# Fitting a nanobody to an exposed strand of TM_0983

An exposed strand poses a two-part chemical problem: its backbone offers hydrogen bonds that need precise alignment, while its side chains mix greasy surface with charge. Here the strand belongs to TM_0983, a putative bacterial sulfur carrier protein, and the binder is a nanobody. All structures and binding changes below are computed predictions, not experimental observations.

Target sequence: MAKYQVTKTLDVRGEVCPVPDVETKRALQNMKPGEILEVWIDYPMSKERIPETVKKLGHEVLEIEEVGPSEWKIYIKVK

Starting nanobody: QVQLVESGGGLVQPGGSLRLSCAASGFPFSNHVMNWVRQPPGKGLEWVSGITNGRGLPVYADSVEGRFTIIRDNDKKMVYLQMTSLKTEDTAVYYCAKDSNRYVIDPNGNFDHEGQGTQVTVSS

Predicted structure:
């Protein structure tokens, strides 16, 4: 059983500032309350910046999961 | 002119395997999310799988996860769908579709197919 019912997957691995942050904002704008965005990153600064941006927008960071060396998934619930 | 040409379909028995191919041209292939969608007889389009640009993150519909594998070859501008453990429910015309978004796989997106598709028939 999957931990989260992910609505959309955003893959910004291989990208650096500002792309991961900008694309996360863009993806969230097109989503409805209750939906979950899964964001794949490998730029360490995005692990800090994306949660800050998400909280400022009023959405919830459910989990940041390390999936390998310098790779993470961020699960975001749209409010 | 965007062109997507599907091939590799056929008639197989349940439990069989097929590999579908999609040849792409007319756009910067490596910059786009690519998807496989299918249309079962008398039904609408159903999303099957997608793969992101770059390193290629595959994502699958629950109904095919563990049985299908999506692969892209950016040098040859090809996307493939390796299908195994085929079921009668997999019978459909399969299309590849490009997404305008470079980064996002959205199973509920609007999928305008470009090609003729390739028929997969799973029957005893």
């Amino acid at each position: 059983m999957a931990k989260y019912q992910v609505t959309k997957t955003l893959d910004v691995r291989g990208e650096v500032c500002p792309v991961p942050d900008v694309e996360t904002k863009r993806a969230l704008q097109n989503m409805k309350p209750g939906e979950i965005l899964e964001v794949w990153i490998d730029y360490p600064m995005s692990k800090e910046r994306i949660p800050e941006t998400v909280k400022k927008l009023g959405h919830e960071v459910l989990e940041i999961e390390e999936v390998g060396p310098s790779e993470w998934k961020i699960y975001i619930k749209v409010k | 002119q965007v062109q997507l040409v599907e091939s590799g379909g056929g008639l197989v028995q349940p439990g069989g395997s097929l590999r579908l191919s999609c040849a792409a041209s007319g756009f910067p292939f490596s910059n786009h999310v690519m998807n496989w969608v299918r249309q079962p007889p008398g039904k609408g389009l159903e999303w099957v799988s997608g793969i992101t640009n770059g390193r290629g993150l595959p994502v699958y519909a629950d109904s095919v996860e563990g049985r299908f594998t999506i692969i892209r070859d950016n040098d040859k501008k090809m996307v493939y769908l390796q299908m195994t453990s085929l079921k009668t429910e997999d019978t459909a015309v399969y299309y590849c579709a490009k997404d305008s978004n470079r980064y996002v796989i959205d199973p509920n997106g609007n999928f305008d197919h470009e090609g003729q598709g390739t028929q997969v028939t799973v029957s005893s």

Residues are numbered sequentially along each chain, not by an antibody scheme. Each mutant is built on and compared with the template, the best design so far.

## The CDR3 loop and its CDR2 flank

What does Y to R at position 103 do?

Prediction: The mutant ranks worse. Tyrosine lies against the target's L10, V12, E15, V19 and E23, hydrogen bonding to E15 and the D11 backbone. Arginine forms a salt bridge with E15 but loses V12, V19 and the backbone bond, suggesting that charge cannot replace the ring's fit.

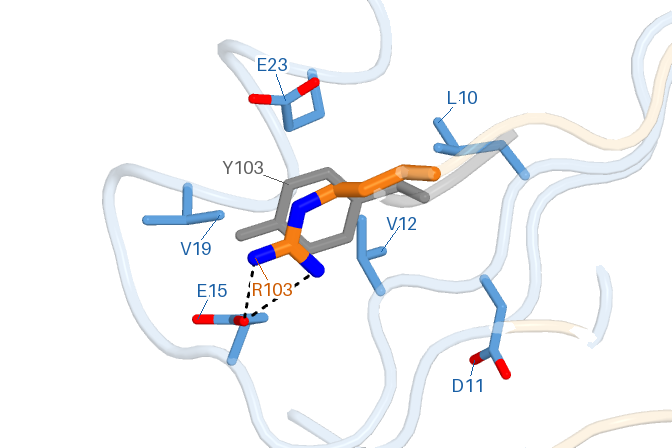
Y to R at position 103, old side chain gray and new orange, with target residues including L10, E15 and E23 blue. In every panel, a dashed line is a polar contact in that particular model; only those that persist from model to model count as bonds in the text.

What follows from T to N at position 52, L to F at 57 and V to E at 104?

Prediction: The predicted effect is strongly negative. In the template, these positions touch the target's K8, L10, D11 and W40, but the mutant cannot be placed reliably. A charge beside greasy L10 may be costly, though no edit is isolated.

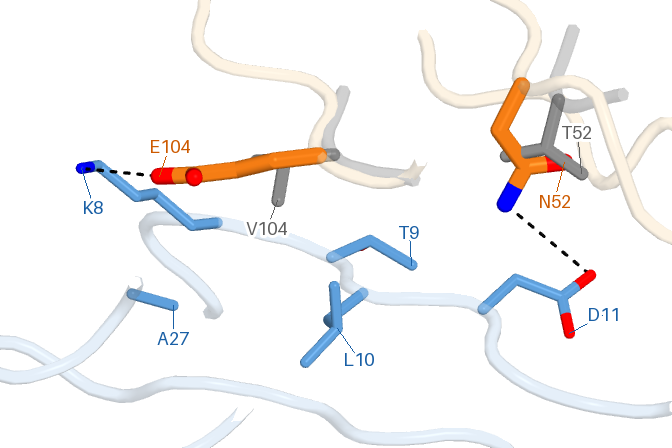
V to E at position 104 and T to N at 52, near target K8, L10 and D11.

How does L to K at position 57 fare?

Prediction: It comes out behind. Lysine keeps the target's W40, reaches T9 and forms a salt bridge with E38, but leaves D11. Leucine's branched hydrocarbon apparently suits this spot better.

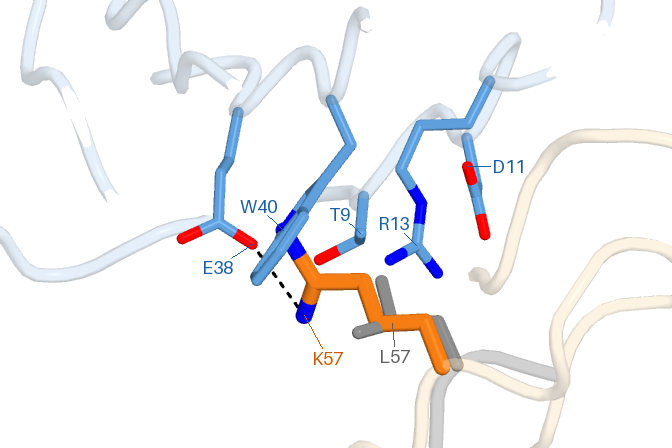
L to K at position 57, with target D11, E38 and W40.

What about P to I at position 28, R to G at 102 and P to R at 107?

Prediction: This mutant ranks far worse. The original residues at most graze the target, and no dependable bound structure emerges, so contacts do not explain the loss.

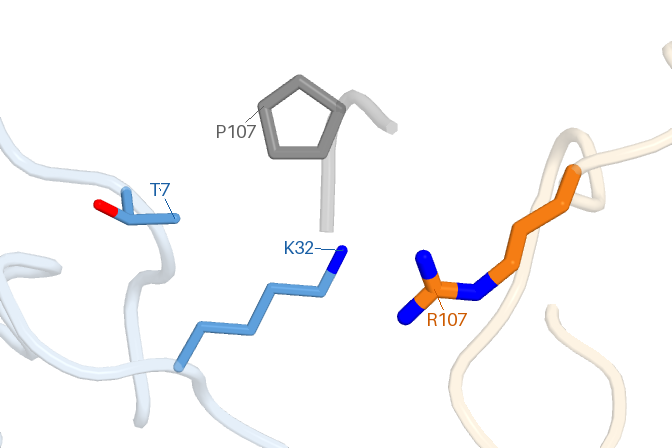
P to R at position 107, overlaid on the template's pose near target T7 and K32.

What happens with R to K at position 55 and V to D at 59?

Prediction: The pair comes out far behind. The binder's R55 has no lasting contact, while V59 rests on the target's T9. The mutant's placement is uncertain, but swapping that nonpolar contact for a charge may contribute.

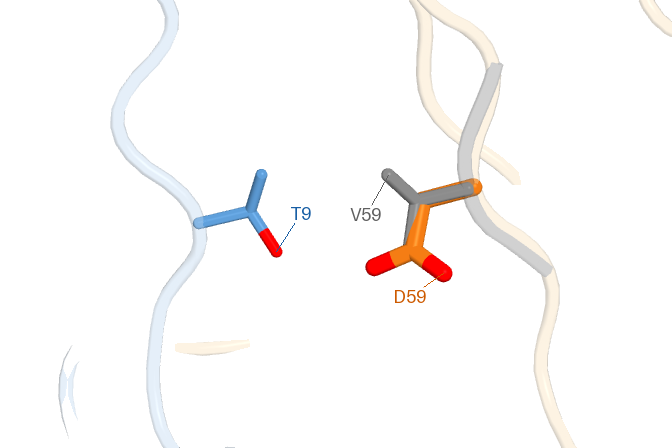
V to D at position 59, overlaid on the template's pose beside target T9.

## Along the target's strand

What does P to R at position 107 do alone?

Prediction: It ranks better and becomes the template. Proline only brushes the target's T7, whereas arginine lies against V6 and T7 and hydrogen bonds to both backbones. Unlike proline, it has a backbone NH, which probably helps extend the strand pairing. The gain comes despite looser contact between binder V59 and target T9.

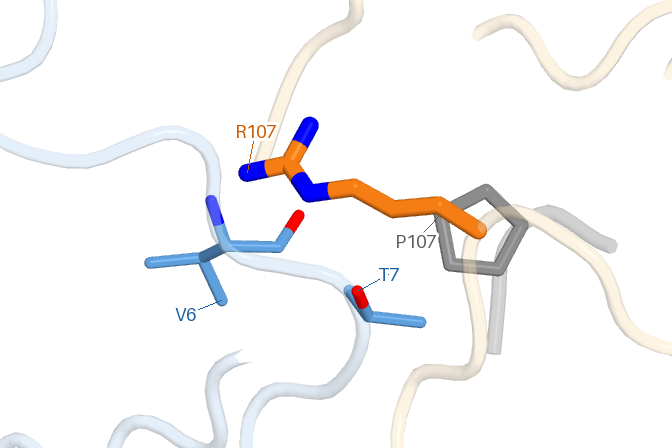
P to R at position 107, with target V6 and T7.

How does I to V at position 105 compare?

Prediction: The mutant ranks far worse. Isoleucine pairs its backbone with the target's T9, and with valine no reliable binding arrangement appears. That contact does not explain why one methyl group matters so much.

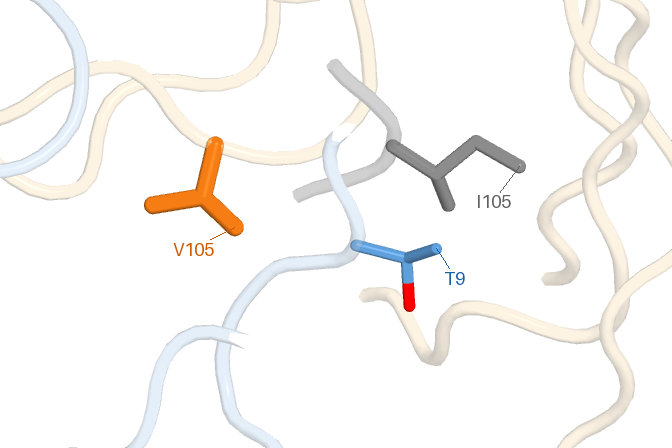
I to V at position 105, overlaid on the template's pose beside target T9.

What comes of D to M at position 106?

Prediction: The predicted effect is large and negative. Methionine still touches the target's K8, and binder V59 regains target T9, but the salt bridge to K8 disappears. That charge pair seems important in this template.

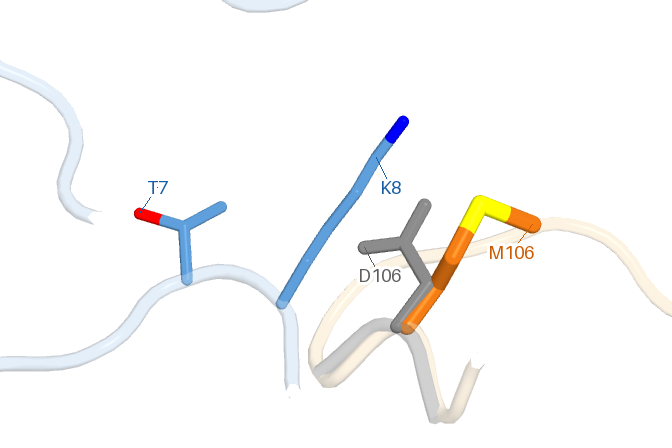
D to M at position 106, with target T7 and K8.

And I to T at position 105?

Prediction: It comes out far behind. The backbone bond to the target's T9 survives, so the cause is unclear; lost nonpolar support within the loop is one possibility.

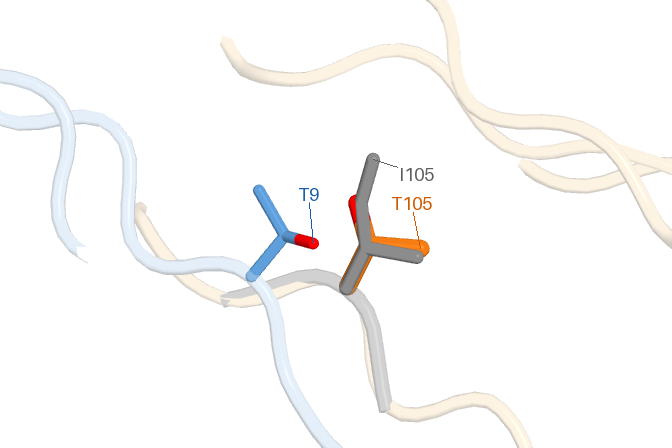
I to T at position 105, beside target T9.

What do V to S at position 59 and Y to I at 103 do together?

Prediction: They rank far worse, with no trustworthy placement. V59 only skims the target's T9 here, so losing tyrosine's broad contact is the likelier cause, though the edits are not separated.

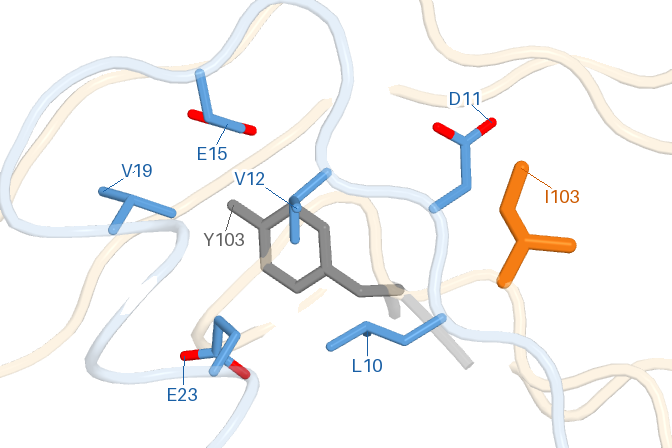
Y to I at position 103, among target L10, V12, E15, V19 and E23.

How does I to A at position 105 fare?

Prediction: Alanine comes out far behind. The mutant has no well-defined position on the target, so pairing with target T9 cannot be assessed. This template appears to need isoleucine's bulk.

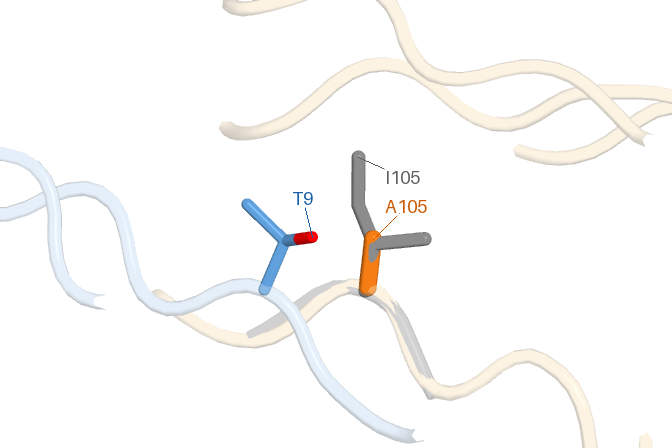
I to A at position 105, next to target T9.

## The CDR2 edge and the strand pairing

What about N to G at position 53 with R to Q at 55?

Prediction: The predicted effect is positive, and both edits enter the template. N53 grazes the target's D11, while R55 now sits near target R13 and forms a salt bridge with E71. Neither replacement holds a contact, but binder V59 settles back onto target T9. Reduced repulsion or glycine's backbone freedom could be responsible.

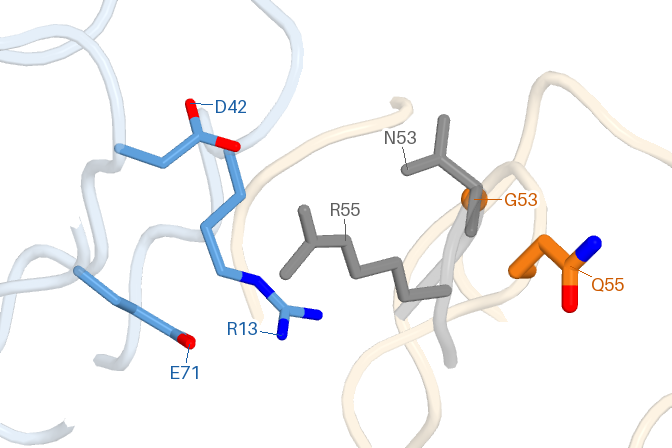
N to G at position 53 and R to Q at 55, with target R13, D42 and E71.

What follows from Q to R at position 55, I to V at 105 and N to R at 108?

Prediction: The mutant comes out ahead and becomes the template. Where asparagine just brushes the target's T7, R108 rests against it and forms a salt bridge with E35, despite nearby positive K8. V105 keeps the backbone bond to target T9, and R55 again approaches target R13. The new bridge may help, but no edit is isolated. Valine, costly alone earlier, is tolerated in this setting.

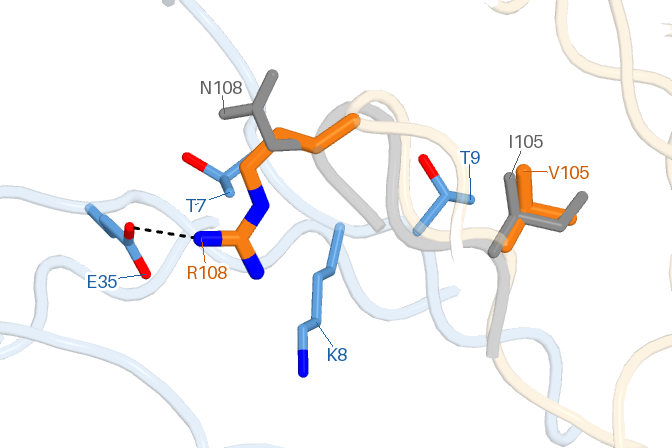
I to V at position 105 and N to R at 108, with target T7, K8, T9 and E35.

How do Y to W at position 103 and V to R at 105 compare?

Prediction: They rank far worse. The original residues pair their backbones with the target's D11 and T9, and the mutant finds no dependable fit. Either larger side chain might disturb that alignment.

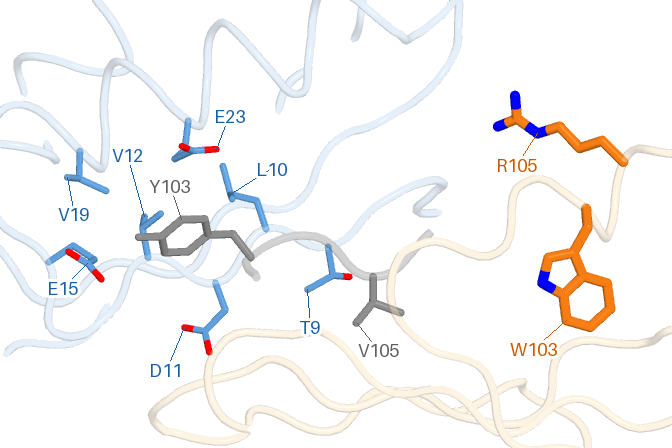
Y to W at position 103 and V to R at 105, overlaid on the template's pose near target T9, D11 and E15.

What happens with T to V at position 52 and V to Q at 105?

Prediction: The predicted effect is strongly negative. V52 touches the target's D11 but lacks threonine's hydrogen bond, and binder L57 loses target R13. Q105 retains its backbone bond to target T9. The missing hydroxyl is a plausible cause, though glutamine may contribute.

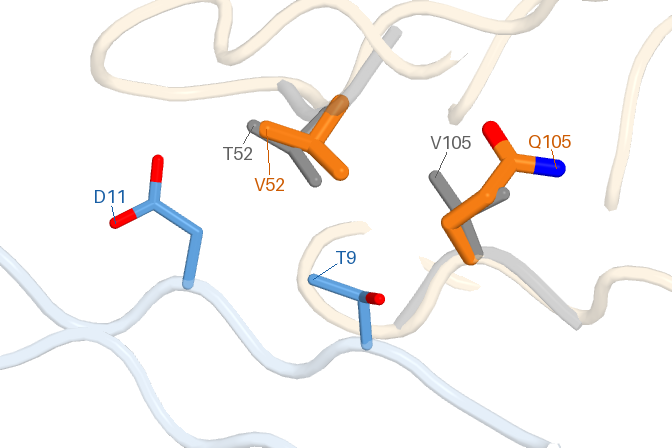
T to V at position 52 and V to Q at 105, with target T9 and D11.

What about T to L at position 52, G to K at 56 and D to L at 106?

Prediction: This mutant comes out far behind. L52 touches the target's D11 without a hydrogen bond, K56 loses glycine's faint contacts, and L106 still meets target K8. Elsewhere the binder gains contacts with target A2, Q5 and T9, while L57 leaves target W40 and R107 stops resting on target T7. This suggests a shifted, poorer fit.

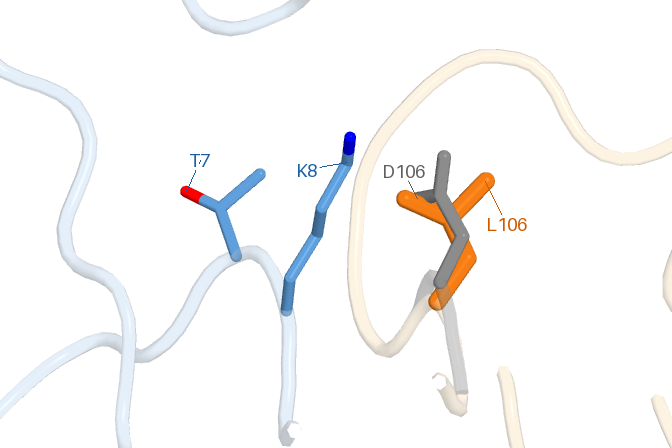
D to L at position 106, with target T7 and K8.

## The whole interface

The best design carries N to G at position 53, I to V at 105, P to R at 107 and N to R at 108, with position 55 back at arginine. It ranks far better than the start, and its interface is predicted with confidence.

Final sequence: QVQLVESGGGLVQPGGSLRLSCAASGFPFSNHVMNWVRQPPGKGLEWVSGITGGRGLPVYADSVEGRFTIIRDNDKKMVYLQMTSLKTEDTAVYYCAKDSNRYVVDRRGNFDHEGQGTQVTVSS

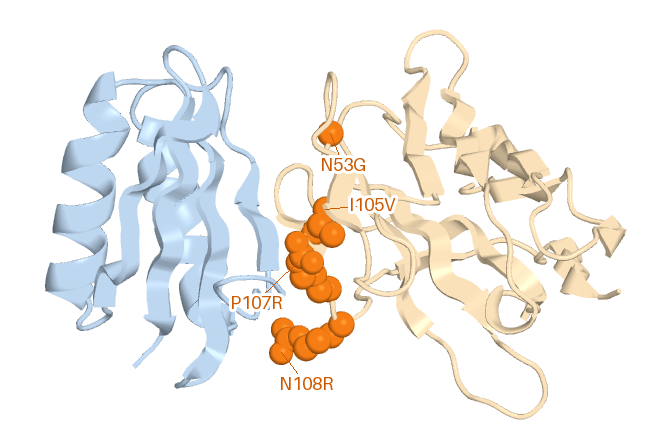
The final complex, target pale blue and binder pale orange, with side chains that differ from the start as orange spheres.

The predictions favor a CDR3 whose backbone pairs with the target's D11, T9 and T7 through positions 103, 105 and 107. They prefer tyrosine at 103, nonpolar valine at 104, aspartate at 106 and arginine over proline at 107. Position 105 suits isoleucine, or valine in the design that also has G53 and R108, the latter reaching target E35. On the flank, they favor T52's hydroxyl at target D11 and nonpolar residues at 57 and 59.

They disfavor trading close packing for a salt bridge at 57 or 103, removing the acid at 106, and placing very small or polar side chains at 105.